# Designing a nanobody against ThiS

The target is thiamine biosynthesis protein ThiS from Carboxydocella.

Target sequence: MVEILLNGQPTSIEAGTTIAALLASKNLNPQLVVVEVNREIIDRNRFAEVALNPGDQVEIVKFLGGG

Starting nanobody, numbered sequentially along the chain: QVQLVESGGGLVQAGGTLKLSCAASGSISVFFIMAWYRQAPGKQRELVASIGRDGGTDYADSVKGRFTISKDNAENTLYLRMNSLKPEDTAVYYCKAYVYSRGKLNSYWGQGTQVTVSS

Predicted structure:
């Protein structure tokens, strides 16, 4: 388990968790969110390939309420 | 460039109410997402509330039922109504906007407004 900051909250995740896996674990539709990692907005097509590291500052913000 | 200016902060007693405003100006094509963040002394900046393009809202667990985010699209202004304030809500509150410009999504921060809740 490693710790990230998710929307400012310490959050434990398995080592090697991708953005896509994190979104799935939170039941979030990747088509309806914006994701930043360390102040970089990450393109949706990279969610499955970008793994999160200990200490990463991750922002997940919804732009549509429906799913 | 987009400029965000927060206002409405101040000193309030526990249990009180404040309404924050964030006025947006500059080269704005489309507001995509607007949000309030806060940072207490010695703590990490945290998301408090967000409002999406369709008006859908989301809140941090610590503020659900007490805070309300809203926006006025005609005035490009974001609001945060804070009820039942607690000392632990003391922080600098920042406005953040995600804005499309020339087909690219960018984000902008305001300079912050201080909220102090005394017991």
């Amino acid at each position: 388990m490693v710790e990230i900051l998710l929307n400012g909250q310490p959050t434990s995740i398995e080592a090697g968790t991708t953005i896509a896996a994190l979104l799935a674990s939170k039941n979030l539709n990747p088509q309806l969110v914006v994701v930043e990692v360390n102040r970089e907005i990450i393109d949706r097509n990279r969610f499955a390939e970008v793994a999160l590291n200990p200490g990463d500052q991750v922002e997940i913000v919804k732009f549509l309420g429906g799913g | 460039q987009v400029q965000l200016v927060e206002s409405g902060g101040g000193l309030v007693q526990a249990g009180g109410t404040l309404k924050l405003s964030c006025a947006a100006s500059g080269s704005i094509s489309v507001f995509f997402i607007m949000a309030w963040y806060r940072q207490a002394p010695g703590k990490q900046r945290e998301l408090v509330a967000s409002i999406g393009r369709d008006g859908g809202t989301d809140y941090a667990d610590s503020v659900k039922g007490r805070f309300t985010i809203s926006k006025d699209n005609a005035e490009n202004t974001l609001y945060l109504r804070m009820n039942s304030l607690k000392p632990e809500d003391t922080a600098v509150y920042y406005c953040k906007a995600y804005v499309y410009s020339r087909g690219k999504l960018n984000s902008y921060w305001g300079q912050g407004t201080q909220v102090t809740v005394s017991s």

All structures and binding outcomes here are computational predictions, and none has been measured.

## I33V + R53S + D54E + Y98L

Problem: How does a design with I33V + R53S + D54E + Y98L, spanning all three CDRs, compare with the starting nanobody?

Solution: Computed binding goes down, so the start remains the parent sequence. In the parent, Ile33 and Tyr98 pack against the target's Val34 and Val61, Tyr98 hydrogen-bonds to its Glu36, and Arg53 and Asp54 hold its Phe63–Gly65 loop. The variant has no reliable pose, and no single swap can be blamed.

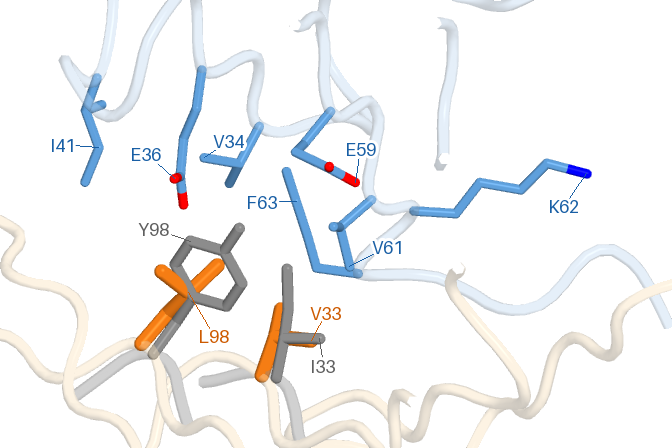
Y98L and I33V near the target's Val34, Glu36 and Val61, with old side chains gray, new ones orange and target residues blue. Throughout, dashed lines are the polar contacts of just the one model drawn; the text counts only contacts that most of the models share.

## G52L

Problem: What happens when G52L adds a side chain in CDR2?

Solution: Computed binding drops, and the swap is discarded. Gly52 only grazes the target's Lys62 and Phe63, and with leucine there the complex cannot be modelled confidently. The site may lack room, or the loop may need glycine's flexibility.

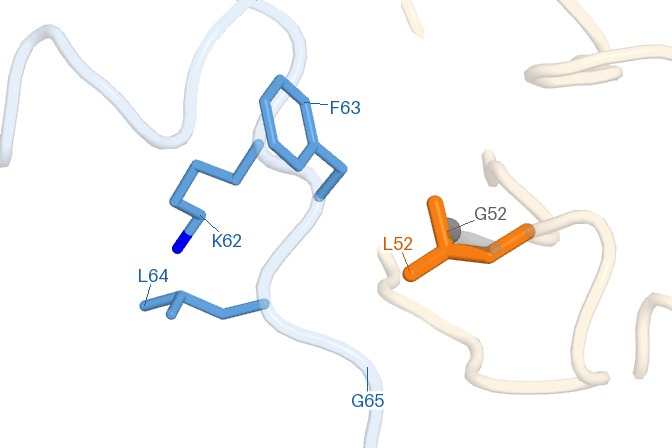
G52L beside the target's Lys62, Phe63 and Leu64.

## Y98A + N106D

Problem: How does the nanobody fare with Y98A + N106D in CDR3?

Solution: Computed binding falls sharply, leaving the parent sequence in place. Tyr98 covers the target's Val34, Ile41 and Val61 and bonds to Glu36, whereas Asn106 merely brushes Ile41. No dependable pose emerges. Losing the ring is the likelier cause, though it is not tested alone.

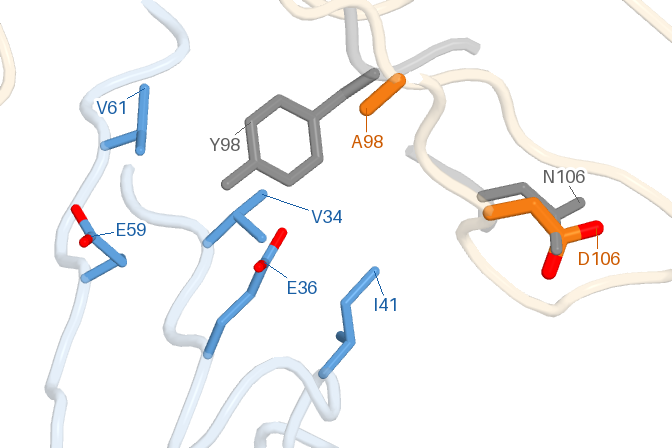
Y98A and N106D with the target's Val34, Glu36, Ile41 and Val61.

## G52K + N106R

Problem: G52K + N106R adds positive charge to CDR2 and CDR3. What follows?

Solution: The pair lowers computed binding and is dropped. Both original residues make only glancing contact, and the variant's placement is uncertain. Lys52 may be crowded, as Leu52 may be, and could also repel the target's Lys62.

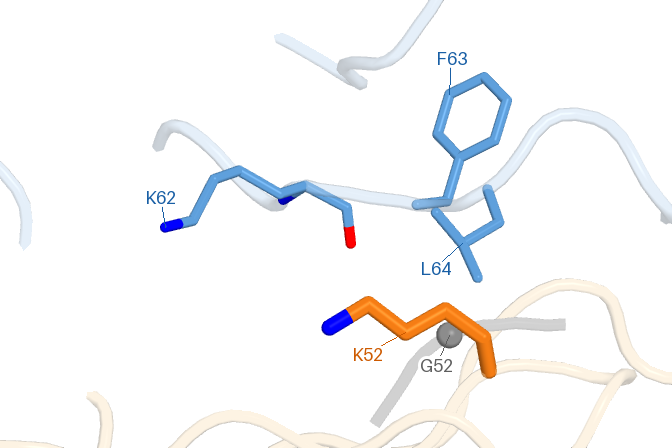
G52K near the target's Lys62, Phe63 and Leu64.

## F32W + Y98F

Problem: What is the effect of exchanging aromatics in CDR1 and CDR3 with F32W + Y98F?

Solution: Computed binding goes down, and neither swap is kept. Phe32 rests on the target's Val34 and Phe63, but Trp32 makes no consistent contact. Phe98 preserves tyrosine's packing but lacks the hydroxyl that bonds to the target's Glu36. Either loss could matter.

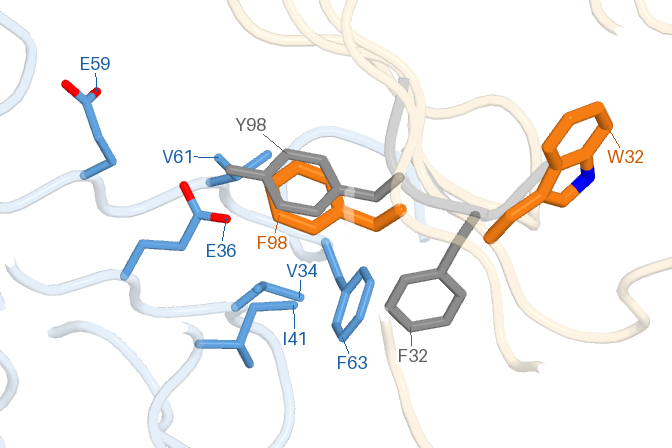
Y98F and F32W with the target's Val34, Glu36 and Phe63.

## R53D + Y98N

Problem: Where does R53D + Y98N, in CDR2 and CDR3, take the design?

Solution: Computed binding goes far down, so the parent sequence stands. Arg53 pairs its backbone with the target's Phe63, and Tyr98 spans the hydrophobic patch around target Val34. The new pose is unresolved. Asparagine can donate a hydrogen bond but is probably too small and polar to replace the ring.

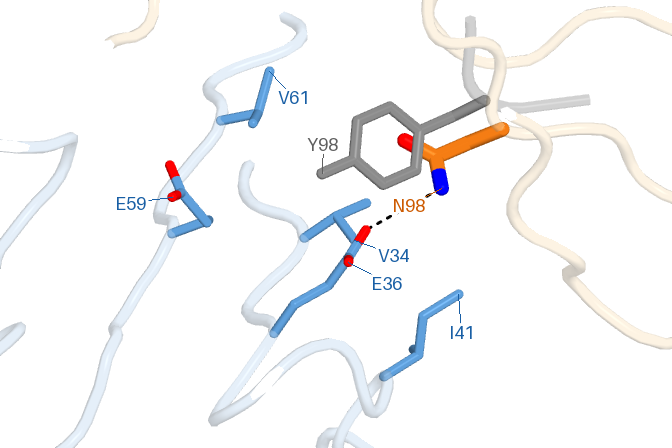
Y98N facing the target's Val34, Glu36, Ile41 and Val61.

## R53W + K96Y

Problem: R53W + K96Y trades basic residues in CDR2 and CDR3 for aromatics. What is the result?

Solution: A steep fall in computed binding rules out this pair. Lys96 forms a salt bridge with the target's Glu36, which neutral tyrosine cannot do. With no trustworthy pose, it is unclear whether Trp53 also disturbs the backbone bond to target Phe63.

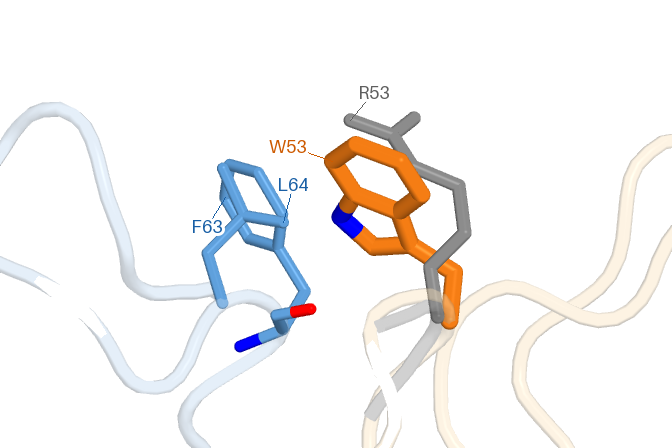
R53W, laid onto the earlier design's pose, beside the target's Phe63 and Leu64.

## R53Y + G56N

Problem: How does CDR2 respond to R53Y + G56N?

Solution: Computed binding goes up, and this design becomes the parent sequence. Tyr53 retains the backbone hydrogen bond to the target's Phe63. Asn56 packs against target Gly65, where Gly56 had no lasting contact, although the binder's Asp58 stops packing on target Lys62. Wider coverage of the loop may explain the gain, but the swaps are not separated.

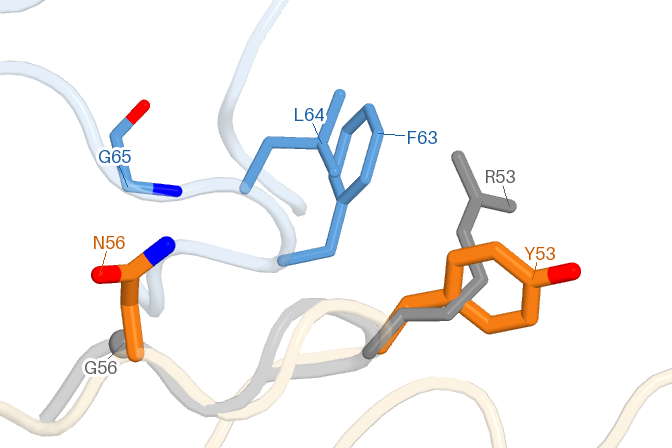
R53Y and G56N along the target's Phe63, Leu64 and Gly65.

## G52I + Y98K

Problem: What does G52I + Y98K, in CDR2 and CDR3, do to the parent sequence?

Solution: Computed binding plunges, and both swaps are rejected. No convincing pose remains. Lysine could in principle pair with the target's Glu36, but it lacks Tyr98's flat surface for Val34 and Ile41. Isoleucine again puts bulk where Gly52 lies close to the target's loop.

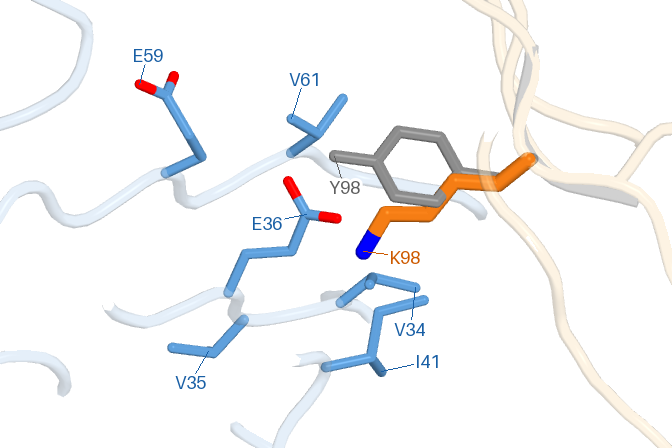
Y98K, laid onto the earlier design's pose, near the target's Val34, Glu36 and Ile41.

## F32D + S107G

Problem: What comes of F32D in CDR1 together with S107G in CDR3?

Solution: Computed binding is much lower, so the parent sequence is unchanged. Phe32's hydrophobic contact with the target's Val34 and Phe63 is poorly suited to a charged aspartate, and glycine lacks the hydroxyl Ser107 offers to target Glu36. These are plausible causes only, since the variant has no well-defined pose.

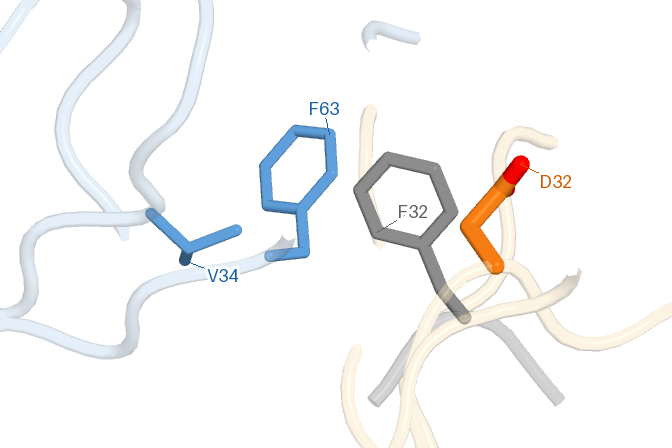
F32D next to the target's Val34 and Phe63.

## F32L + D54H + Y98W + L105P

Problem: How does F32L + D54H + Y98W + L105P perform, changing all three CDRs?

Solution: Computed binding drops heavily, and the design is set aside. All four original residues contact the target, including Asp54 at Leu64 and Gly65, and Leu105 at Val34 and Ile41. Proline could distort CDR3, but without a credible pose this result says little about any individual swap.

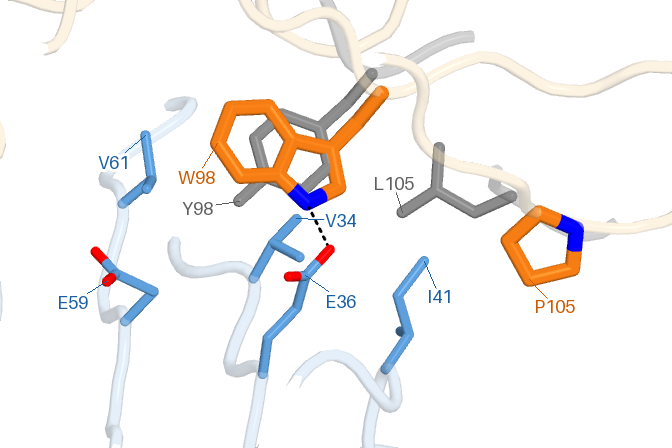
Y98W and L105P with the target's Val34, Glu36 and Ile41.

## Y53I + K96Y

Problem: What happens with Y53I in CDR2 and K96Y in CDR3?

Solution: Down goes computed binding, by a wide margin, and the parent sequence stays. Tyr53's backbone bond to the target's Phe63 cannot be assessed in this poorly placed variant. K96Y has now accompanied large losses with different partners, which points toward the missing salt bridge to target Glu36.

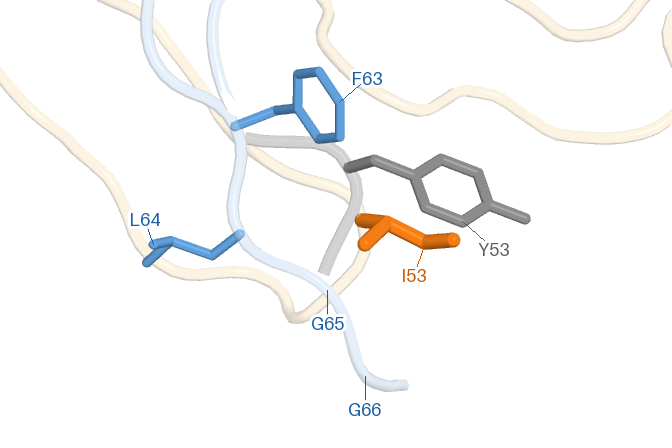
Y53I beside the target's Phe63, Leu64 and Gly65.

## F32L

Problem: What does F32L in CDR1 do by itself?

Solution: Computed binding rises, making this the new parent sequence. Phe32 touches the target's Val34 and Phe63, while Leu32 touches only Phe63, so added contact is not the explanation. A compact hydrophobic residue may simply fit better, consistent with the losses in designs carrying tryptophan or aspartate here. The earlier loss involving F32L probably comes from its companion swaps.

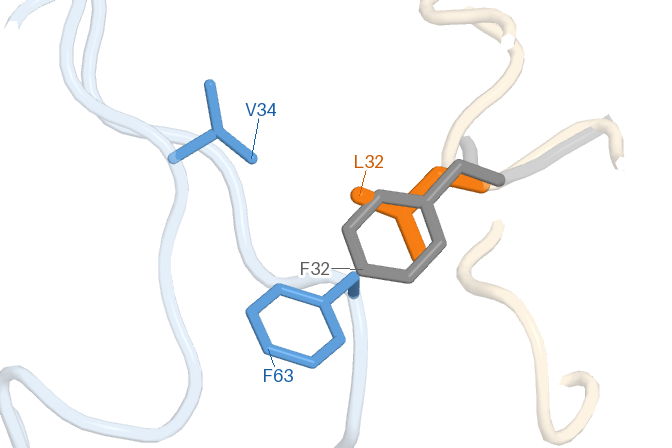
F32L with the target's Val34 and Phe63.

## S50G + Y53Q + K96Y + S107D

Problem: How does S50G + Y53Q + K96Y + S107D, across CDR2 and CDR3, compare?

Solution: Computed binding goes down markedly, and nothing is carried forward. In the parent sequence, Ser50 skims the target's Val61, Tyr53 now also packs on Leu64, and Lys96 and Ser107 both engage Glu36. The variant's pose is unreliable, but removing a positive charge and adding a negative one near Glu36 is likely unfavorable.

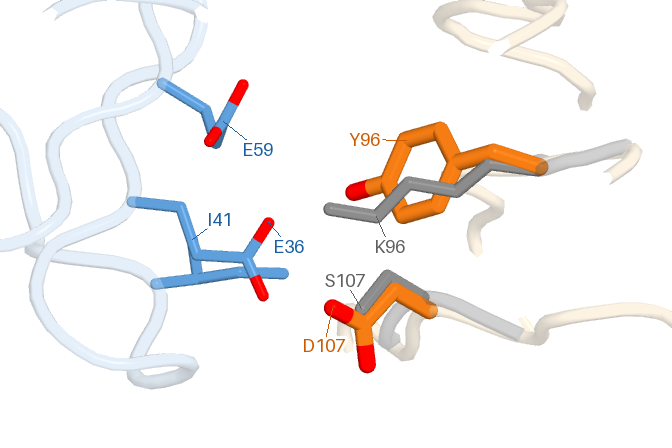
K96Y and S107D, laid onto the earlier design's pose, near the target's Glu36 and Glu59.

## I33A + Y98W

Problem: I33A + Y98W shrinks a CDR1 residue and enlarges a CDR3 residue. What is the outcome?

Solution: Computed binding goes up, and both swaps join the parent sequence. Ile33 contacts the target's Val34, Val61, Lys62 and Phe63, whereas Ala33 keeps only Phe63. Trp98 packs on Val34 and Val61 and preserves the hydrogen bond to Glu36, though it gives up Ile41. The binder's Asp58 also regains packing on target Lys62.

Alanine may make room for the larger ring, since the earlier Trp98 design that lost ground still has Ile33. Neither swap is tested alone, so this remains an inference.

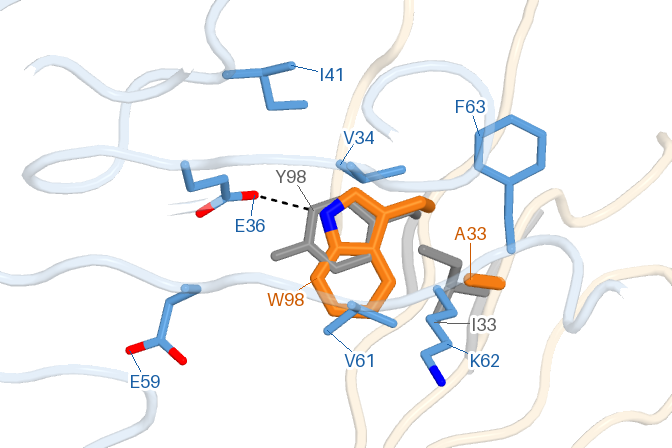
Y98W and I33A with the target's Val34, Glu36, Val61 and Phe63.

## G52S + Y53D + D54S + L105V

Problem: What results from G52S + Y53D + D54S in CDR2 plus L105V in CDR3?

Solution: The design suffers a large drop in computed binding and is abandoned. Binder residues 52–54 line the target's Lys62–Gly65 stretch, while Leu105 covers its Val34 and Ile41. Smaller side chains at 53, 54 and 105 may lose packing, but no firm pose is available to apportion the damage.

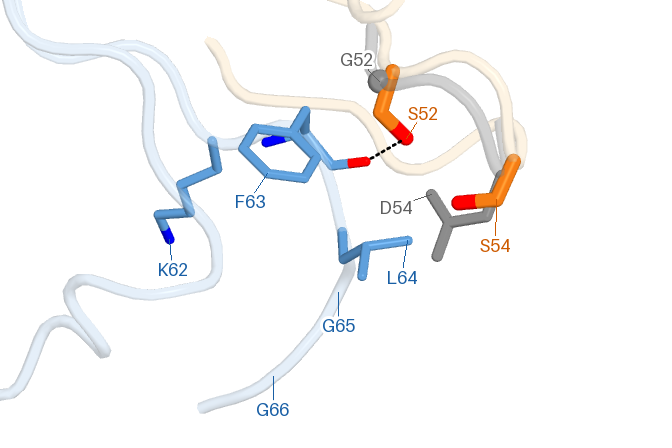
D54S and G52S along the target's Lys62 to Gly66.

## D54E

Problem: Does lengthening an acidic CDR2 side chain with D54E matter?

Solution: Computed binding holds about level, and the parent sequence keeps Asp54. Like aspartate, Glu54 packs on the target's Leu64 and hydrogen-bonds to the Gly65 backbone. The binder's Glu46 loses packing on target Gly8 with no evident cost. Either acid seems acceptable at 54.

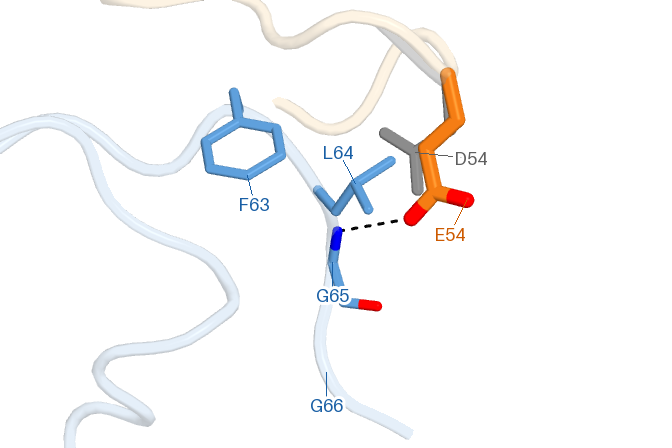
D54E beside the target's Leu64 and Gly65.

## F31I + D54E + K104P + N106H

Problem: What happens when D54E comes with CDR1 and CDR3 swaps, as F31I + D54E + K104P + N106H?

Solution: Computed binding climbs, and all four swaps enter the parent sequence. Positions 31 and 104 have no stable target contact before or after, 106 still just brushes the target's Ile41, and Glu54 repeats aspartate's contacts. The binder's Lys96, however, gains a second salt bridge, to target Glu59. Since D54E alone is neutral, the other swaps may help indirectly by shaping the loops.

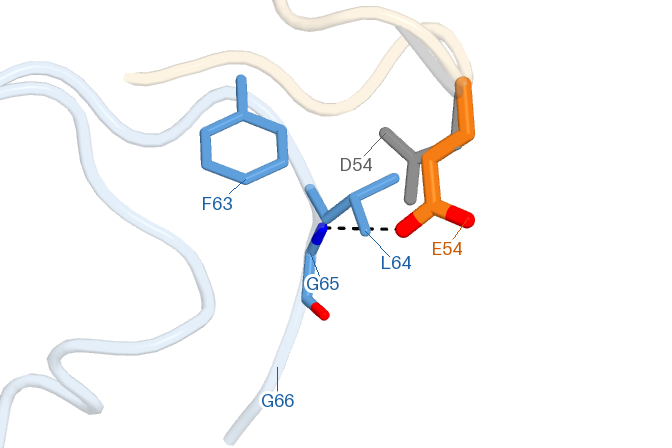
D54E with the target's Phe63 to Gly66.

## E54D + L105F

Problem: How does the design fare with E54D in CDR2 and L105F in CDR3?

Solution: Computed binding goes down sharply, so the parent sequence is retained. Asp54 keeps the same contacts, but Phe105 reaches only the target's Ile41, where Leu105 also covers Val34. Elsewhere, the binder's Leu32, Glu46 and Lys96 lose their contacts with target Phe63, Gly8 and Glu59, respectively. Because the acids at 54 were interchangeable earlier, the bulky phenylalanine is the likelier cause.

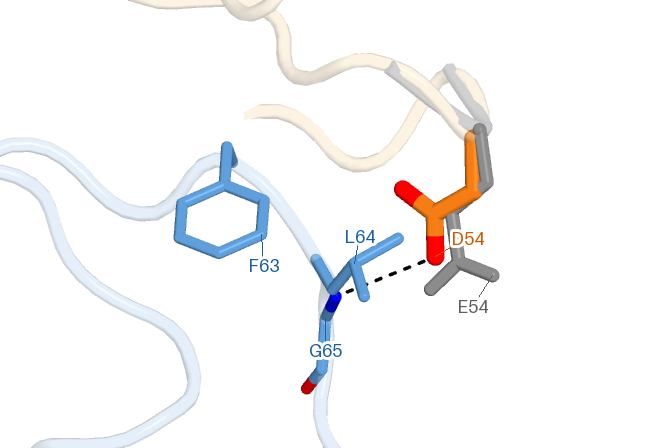
E54D near the target's Phe63, Leu64 and Gly65.

## What the predictions favor

The best design carries F31I + F32L + I33A + R53Y + D54E + G56N + Y98W + K104P + N106H. Its computed binding is far above the start's, and its interface is modelled with confidence.

Final sequence: QVQLVESGGGLVQAGGTLKLSCAASGSISVILAMAWYRQAPGKQRELVASIGYEGNTDYADSVKGRFTISKDNAENTLYLRMNSLKPEDTAVYYCKAWVYSRGPLHSYWGQGTQVTVSS

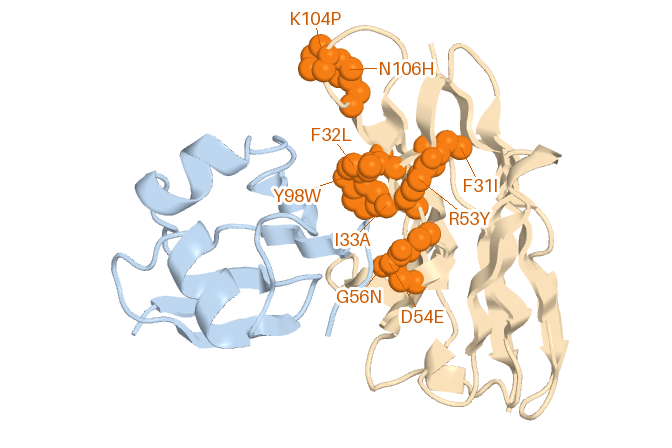
The whole final complex, with the target pale blue, the binder pale orange and side chains that differ from the start as orange spheres.

On the target's hydrophobic patch of Val34, Ile41 and Val61, the predictions favor leucine at binder position 105 and an aromatic at 98 that can hydrogen-bond to Glu36, best seen as Trp98 paired with Ala33. Compact Leu32 and Ala33 meet target Phe63. The target's acidic residues call for Lys96, which bridges Glu36 and Glu59, and for the hydroxyl of Ser107 at Glu36.

Along the target's Lys62–Gly65 stretch, the favored CDR2 has Gly52, Tyr53 bonding through its backbone and packing on Leu64, either acid at 54, Asn56 bonding to the target backbone, and Asp58 opposite Lys62. The framework adds contacts that no swap tests: Tyr37 with target Glu59, Gln44 with Leu5, Glu46 with Gly8 and Gln9, and Leu47 with Asn7.

The predictions argue against adding a side chain at 52, replacing Lys96 with tyrosine, removing the ring at 98, or replacing Leu105 or Ser107, and against aspartate or tryptophan at 32. Apart from G52L, these warnings rest on combined swaps, so each is a tendency that still needs testing alone.